Researcher: The target is a LytTR family transcriptional regulator from Parabacteroides, possibly a single domain of it: MNTKSESICHVKDGLFIRQKDFFRKYLYTDIQWIEVDGSYCEIHLMQGTKIIIIHSLTEMEQKLPSTIFVRIHRSYIVNMHKVDAFIGNILYVEKKQLPVSCPYSQQVSACFDILEETKSPFKYRKRKNKKDIPSTKEDNFHN

The starting nanobody, numbered sequentially along its chain, is: EVQLVESGGGLVQAGGSLRLSCVASGIDDDQFAMAWYRQPPGNERDWVATIEGDDTFYADSVKGRFTVSRDNAKNTLYLQMNSLEPEDTATYYCWDQFDQIWGQGTLVTVSS

Backbone model:
Amino acid sequence: MNTKSESICHVKDGLFIRQKDFFRKYLYTDIQWIEVDGSYCEIHLMQGTKIIIIHSLTEMEQKLPSTIFVRIHRSYIVNMHKVDAFIGNILYVEKKQLPVSCPYSQQVSACFDILEETKSPFKYRKRKNKKDIPSTKEDNFHN
Amino acid sequence: EVQLVESGGGLVQAGGSLRLSCVASGIDDDQFAMAWYRQPPGNERDWVATIEGDDTFYADSVKGRFTVSRDNAKNTLYLQMNSLEPEDTATYYCWDQFDQIWGQGTLVTVSS
């Protein structure tokens, strides 16, 4: 267990995919989602193109960084940094609508920082049944 | 420098056939993946077919009607289109996966 592995450079910005005699790099920033179609996967790139590879979605999930790519459906892995919007169980990547199935719902909901509207102050901050702290009244300073 | 030039488009009656060609220059004779895409008027570009080595893949809308093939000796990609429908009207583009390069397109018009 020597220190050689500690000095090894790890390329973290893309995936090398075999194309016959070459490995070609595809940047993660260029990958939008991955979709299974029968016995193969489609890697959907920016600008509406796709790459076809013969891998299972489970193998792809294991190869891709989980800080970027999350499995949302038995048929889909999504680059969560490319999600533009969501409503209910649908994620939007540009014009593509990607369904989140129930087994994956908790994983997906945990990925986003969400600012929700506050409809009212929480009533537990206002105690009516005790001597309420007198509010500061500003009426005395009007003039 | 890699260049892709499509040809073979034209006007055809519904039910007819056309064969498109895409001549690639500046590419080795390796069997890298190549694909056909099409852009219907006023719409986004859609994937049609991919060939990688001897494997072929098709969009559902064209399965059974279109056949992609390649002649590596001529560096030419083909798309045989049979049983054409008016919905197949589009500009057809050749795409090289390795260099991610497009051709200029060839127009196919299918009249009813």
């Amino acid at each position: 267990m020597n220190t050689k592995s500690e000095s090894i450079c790890h390329v973290k910005d893309g995936l090398f995919i075999r194309q016959k005699d070459f490995f070609r790099k595809y940047l993660y920033t260029d990958i939008q989602w991955i979709e299974v179609d029968g016995s193969y996967c489609e890697i959907h790139l920016m600008q509406g193109t796709k790459i076809i590879i013969i891998h299972s979605l489970t193998e792809m999930e294991q190869k891709l960084p989980s800080t970027i790519f999350v499995r949302i459906h038995r048929s889909y892995i999504v680059n969560m940094h490319k999600v533009d919007a969501f409503i209910g169980n649908i994620l939007y990547v540009e014009k593509k609508q990607l369904p989140v199935s129930c087994p994956y719902s908790q994983q997906v909901s945990a990925c986003f920082d969400i600012l929700e509207e506050t409809k009212s102050p929480f009533k537990y901050r206002k105690r009516k049944n005790k001597k309420d702290i007198p509010s500061t009244k500003e009426d005395n300073f009007h003039n | 420098e890699v260049q892709l030039v499509e040809s073979g488009g034209g006007l055809v009656q519904a039910g007819g056939s056309l064969r498109l060609s895409c001549v690639a220059s500046g590419i080795d004779d390796d069997q890298f993946a190549m694909a056909w895409y099409r852009q219907p008027p006023g719409n986004e570009r859609d994937w049609v077919a991919t060939i990688e080595g001897d494997d072929t893949f098709y969009a559902d809308s064209v399965k059974g009607r279109f056949t992609v093939s390649r002649d590596n000796a001529k560096n030419t990609l083909y798309l045989q289109m049979n049983s054409l429908e008016p919905e197949d009207t589009a500009t057809y583009y050749c795409w090289d996966q390795f260099d991610q390069i497009w051709g200029q397109g060839t127009l196919v018009t299918v009249s009813s």

Modeller: Every structure and binding outcome here comes from prediction, and none from measurement.

Researcher: What happens with F57I and Q97L in the binder?

Modeller: The predicted effect is strongly negative. In the starting design, F57 in CDR2 rests against the target's Y40 and I52, and Q97 in CDR3 against its I51. The variant has no reliable placement on the target. Losing either the aromatic ring or the polar amide could be responsible.

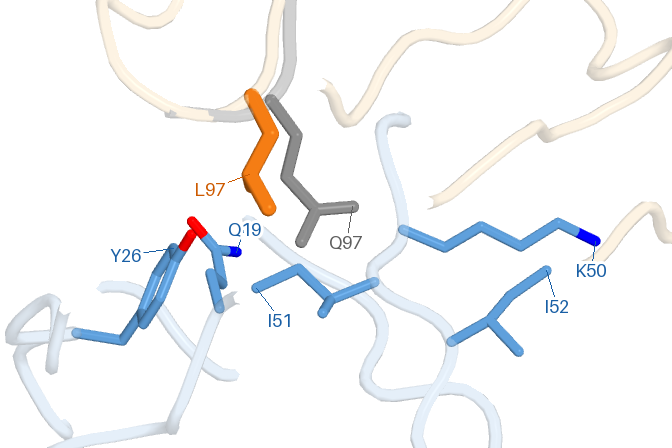
Q97L is overlaid on the earlier pose, with the old side chain gray, the new one orange and target Q19, Y26, K50, I51 and I52 blue. These views use one predicted model apiece and draw its polar contacts as dashes; the text counts only contacts that most of the models share.

Researcher: What about A33I in CDR1 with E52Q in CDR2?

Modeller: This pair has a positive predicted effect and becomes the running best. A33 has no stable contact, whereas the larger I33 reaches the target's Q19. Binder E52 grazes target Q19 and I52, and the uncharged Q52 grazes only I52. Added packing may help, as may removing the charge, but their contributions can't be separated.

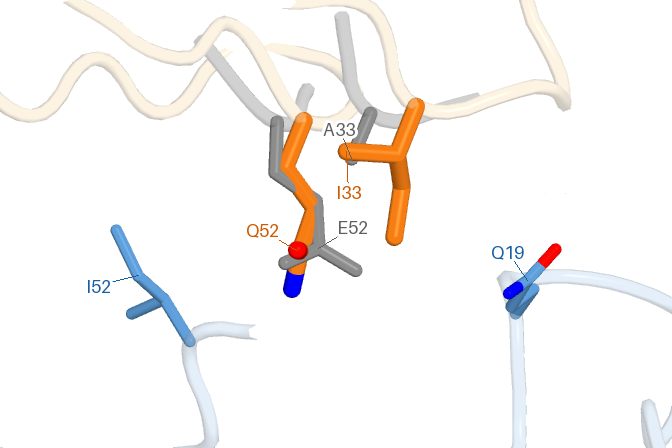
E52Q and A33I are shown with target Q19 and I52.

Researcher: On that background, what do T50L in CDR2 and W95F in CDR3 do?

Modeller: Their predicted effect is sharply negative. L50 still meets target I52, but where W95 lies against target T49, F95 only brushes K50. The pose shifts: binder W47 gains target Y40, and Q52 hydrogen-bonds to the target backbone at R18 and Q19. Meanwhile, framework Y37 loses its packing with target T49 and its hydrogen bond to the K50 backbone, and framework E44 loses its salt bridge to target K95. The new contacts apparently don't compensate.

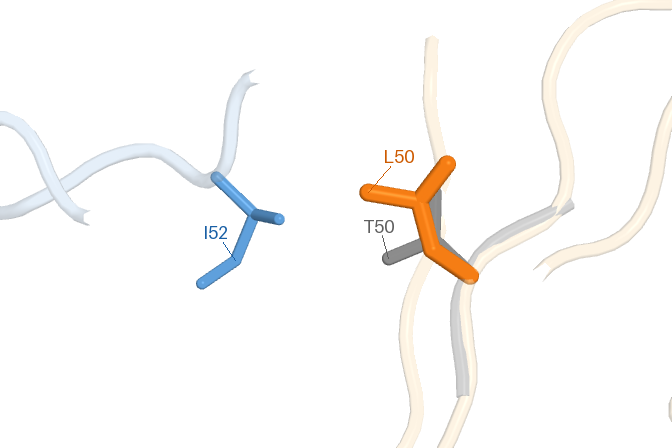
T50L appears beside target I52, with the old binder laid onto the new pose.

Researcher: And F57I with F98Y in CDR3?

Modeller: Strongly negative in the prediction, with no dependable pose. In the running best, F57 contacts target Y40, I52 and I54, while F98 lies against target F22 and R24 and hydrogen-bonds through its backbone to R24. Both variants containing F57I fare badly, which suggests that ring matters, though neither isolates it.

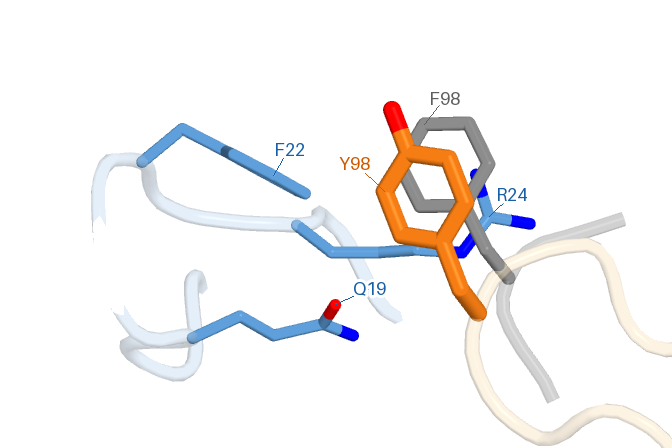
F98Y is shown with target Q19, F22 and R24.

Researcher: How does F32I in CDR1 fare with Q52D?

Modeller: The pair has a large negative predicted effect, and its placement is uncertain. Beforehand, F32 has no lasting contact and Q52 only skims target I52, so the contacts don't explain this.

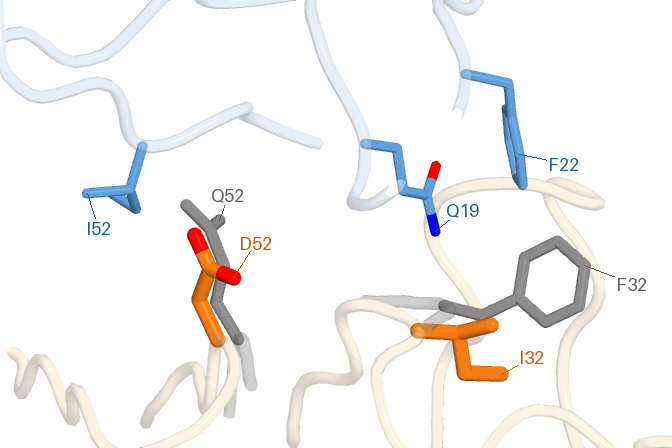
F32I and Q52D appear with target Q19, F22 and I52.

Researcher: What about T50K with Q100W in CDR3?

Modeller: The prediction is heavily negative, leaving no trustworthy pose. T50 sits against target I52, and Q100 lightly touches target R24, Y26 and L45. Lysine may put a charge against a hydrophobic surface, or tryptophan may be too bulky.

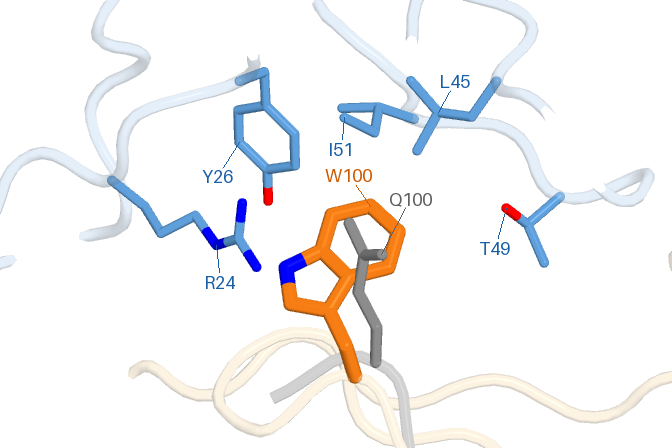
Q100W is overlaid on the earlier pose with target R24, Y26, L45, T49 and I51.

Researcher: Suppose the mutations are T50P and F98A.

Modeller: The predicted effect is very negative, and no clear binding mode emerges. Alanine lacks the ring that meets target F22 and R24. Proline, which has no backbone NH, could distort the binder strand facing target I52.

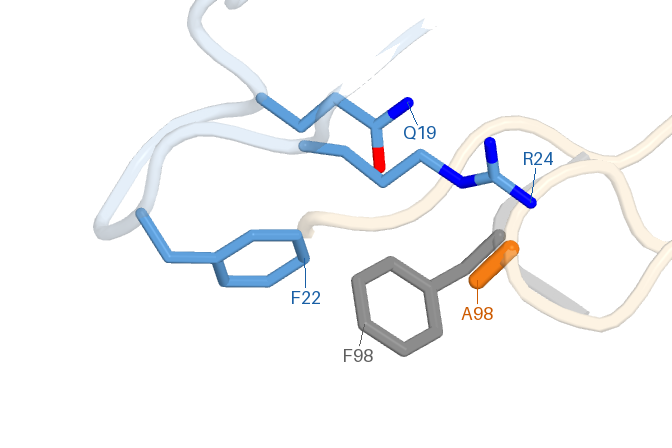
F98A is overlaid on the earlier pose with target Q19, F22 and R24.

Researcher: What do Q31L and I33D, both in CDR1, do?

Modeller: They are predicted to be about neutral, so the running best stays. L31 keeps Q31's packing with target K20 but loses its hydrogen bond to D21. D33 meets target Q19 just as I33 does, so that contact doesn't seem to require a hydrophobic side chain.

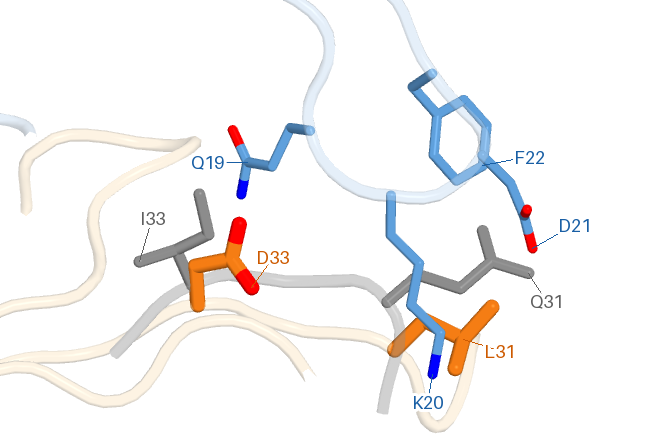
Q31L and I33D are shown with target Q19, K20, D21 and F22.

Researcher: And F32W with Y58F in CDR2?

Modeller: The predicted effect is also neutral, and neither is kept. Both positions remain aromatic, and neither steadily touches the target before or after.

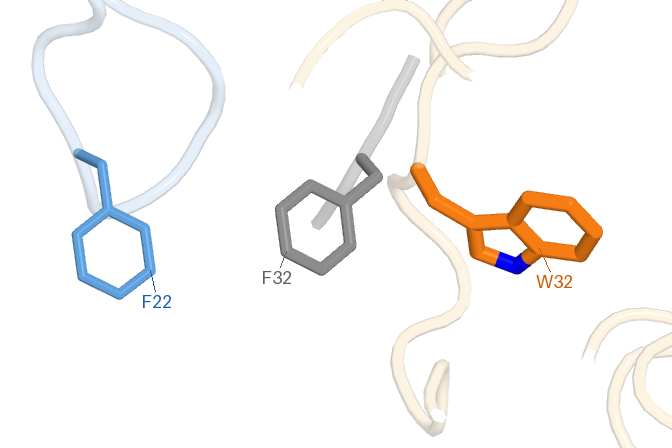
F32W appears with target F22.

Researcher: What follows from Q31H and Q97M?

Modeller: A strongly negative predicted effect, with the pose unresolved. In the running best, Q31 engages target K20 and D21, while Q97 hydrogen-bonds to target Y26 and rests on I51. Methionine can't replace the amide's hydrogen bonding, a possible explanation that also fits Q97L.

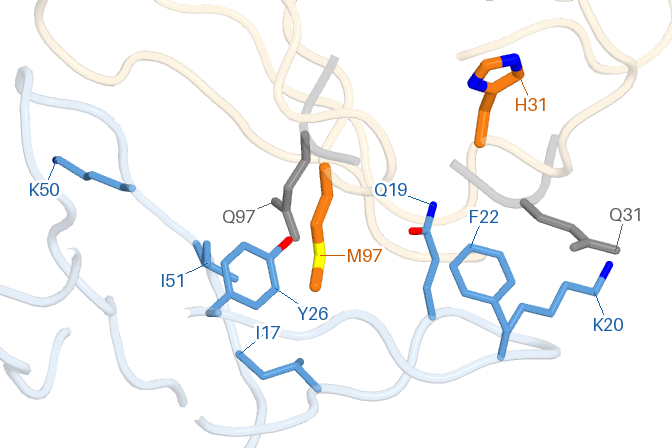
Q97M and Q31H are shown with target I17, Q19, K20, F22, Y26, K50 and I51.

Researcher: How about F32Y with F98K?

Modeller: The modelled effect is steeply negative, and the binder can't be placed with confidence. F32 has no stable contact to lose. F98K replaces a ring lying against target F22 and R24 with a positive charge, which that arginine may repel.

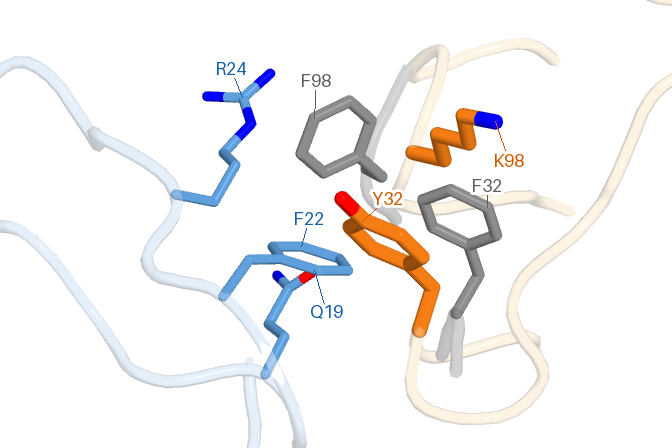
F98K and F32Y are overlaid on the earlier pose with target Q19, F22 and R24.

Researcher: And T50A with F98I?

Modeller: That variant is strongly negative in the prediction too, with no settled pose. Alanine offers target I52 less surface than threonine does. Isoleucine is hydrophobic but lacks a flat face for target F22 and R24. Either could matter.

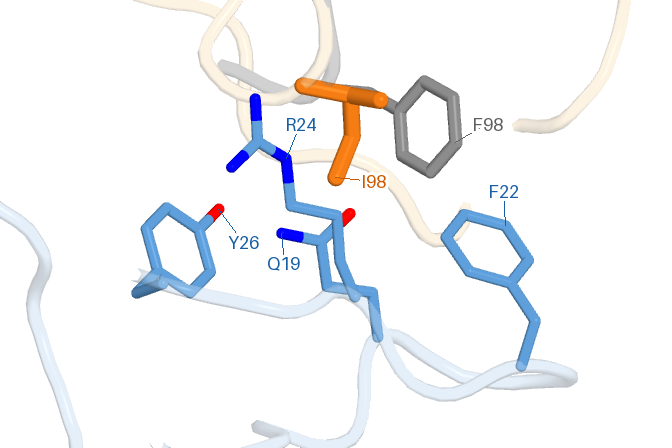
F98I is overlaid on the earlier pose with target Q19, F22, R24 and Y26.

Researcher: What does Q31L do alongside Q100R?

Modeller: The predicted effect is negative. L31 loses Q31's contacts with target K20 and D21. Where Q100 only grazes the target, R100 forms a salt bridge with the target's D30 but sits close to its positively charged R24. Binder F32 and Q97 gain packing with target Q19 and Y26, respectively. Since Q31L also appears in a neutral variant, repulsion from R24 is a plausible cause.

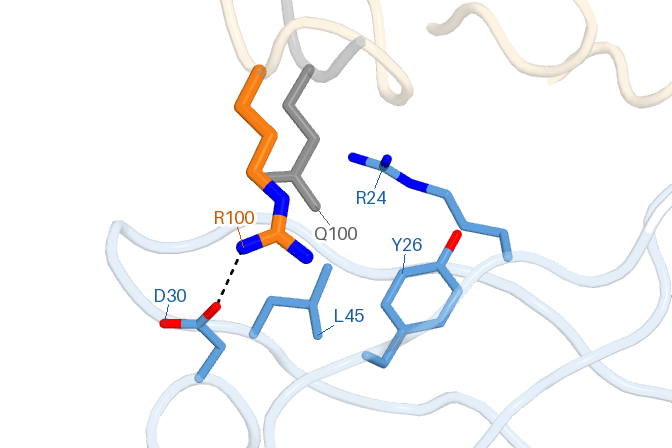
Q100R is shown with target R24, Y26, D30 and L45.

Researcher: What about Q31H with Y58F?

Modeller: Together they have a positive predicted effect, and both join the running best. H31 gives up the contacts with target K20 and D21, and position 58 still has no steady partner. Elsewhere, binder Q97 gains a hydrogen bond to target Q19, so the benefit may be indirect, and neither mutation can take sole credit. The result also points to Q97M as the likelier problem in the earlier Q31H variant.

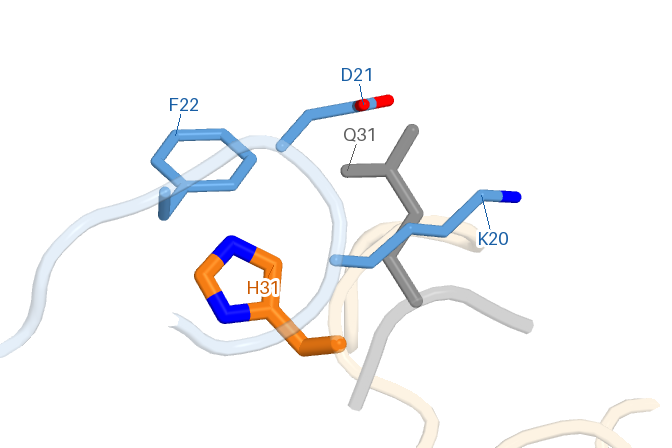
Q31H appears with target K20, D21 and F22.

Researcher: From there, what do D30P and F32R in the binder's CDR1 do?

Modeller: Their computed effect is strongly negative. In the new running best, binder D30 forms a salt bridge with target K20, and F32 lies against that lysine. Neither replacement holds a contact, and Q97 loses its hydrogen bond to target Q19. Removing an acid and adding a base may suit K20 poorly, and proline may reshape the loop.

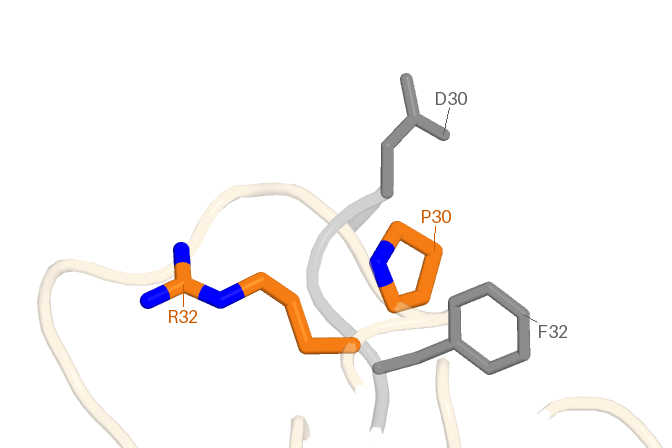
D30P and F32R are shown with the old binder laid onto the new pose and no target residue near enough to draw.

Researcher: And D30G with D99W in CDR3?

Modeller: The predicted effect is roughly neutral, so neither is carried forward. G30 loses the salt bridge to target K20, and position 99 has no stable contact either way. Also lost are binder W47's contact with target I52, F57's with target I54 and Q97's hydrogen bond to target Q19. The contacts don't explain the unchanged outcome, but it suggests that neither the salt bridge nor that hydrogen bond is essential.

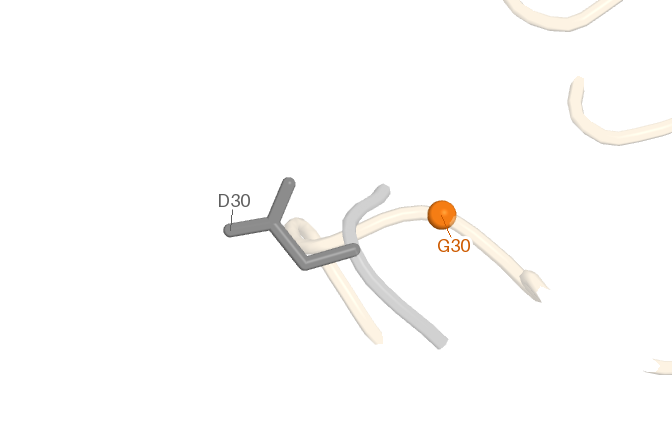
D30G is shown with the old binder laid onto the new pose and no target residue within drawing range.

Researcher: Which design is best overall?

Modeller: The one carrying Q31H, A33I, E52Q and Y58F. Relative to the start, the predicted effect is strongly positive, and the modelled interface is moderately confident. Its sequence is: EVQLVESGGGLVQAGGSLRLSCVASGIDDDHFIMAWYRQPPGNERDWVATIQGDDTFFADSVKGRFTVSRDNAKNTLYLQMNSLEPEDTATYYCWDQFDQIWGQGTLVTVSS

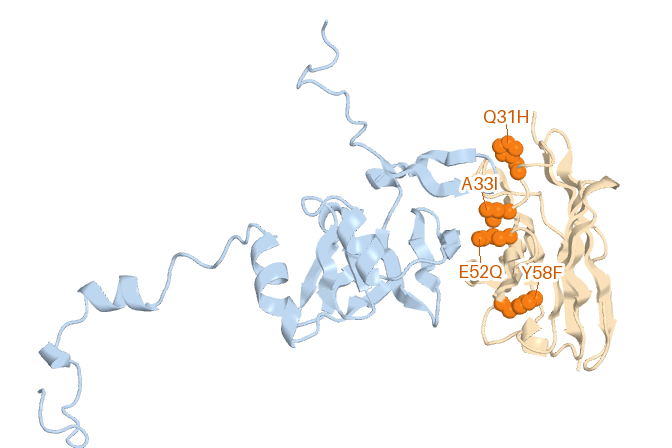
The whole final complex shows the target in pale blue, the binder in pale orange and the side chains changed from the start as orange spheres.

Researcher: What does this target want from a binder?

Modeller: The predictions favor aromatic coverage of the target strand from T49 to I52. Binder Y37, W95 and W102 meet T49, W47 covers K50 and I52, and F57 spans Y40, I52 and I54, with the binder's small T50 also against I52. Binder Y37 adds a hydrogen bond to the target's K50 backbone, and acidic E44 pairs with target K95.

In CDR3, they favor glutamine at 97, against target Q19 and I51, and phenylalanine at 98 and uncharged Q100, both against target R24. In CDR1, I33 meets target Q19, and D30 and F32 meet target K20, though 30 and 33 appear to tolerate other side chains.

They disfavor positive charge near target R24 or K20, hydrophobic replacements for binder Q97, non-aromatic residues at 32, and the replacements tried at T50, F57, W95 and F98, even tyrosine at 98. Because the mutations all come in pairs, each single-position preference remains an inference.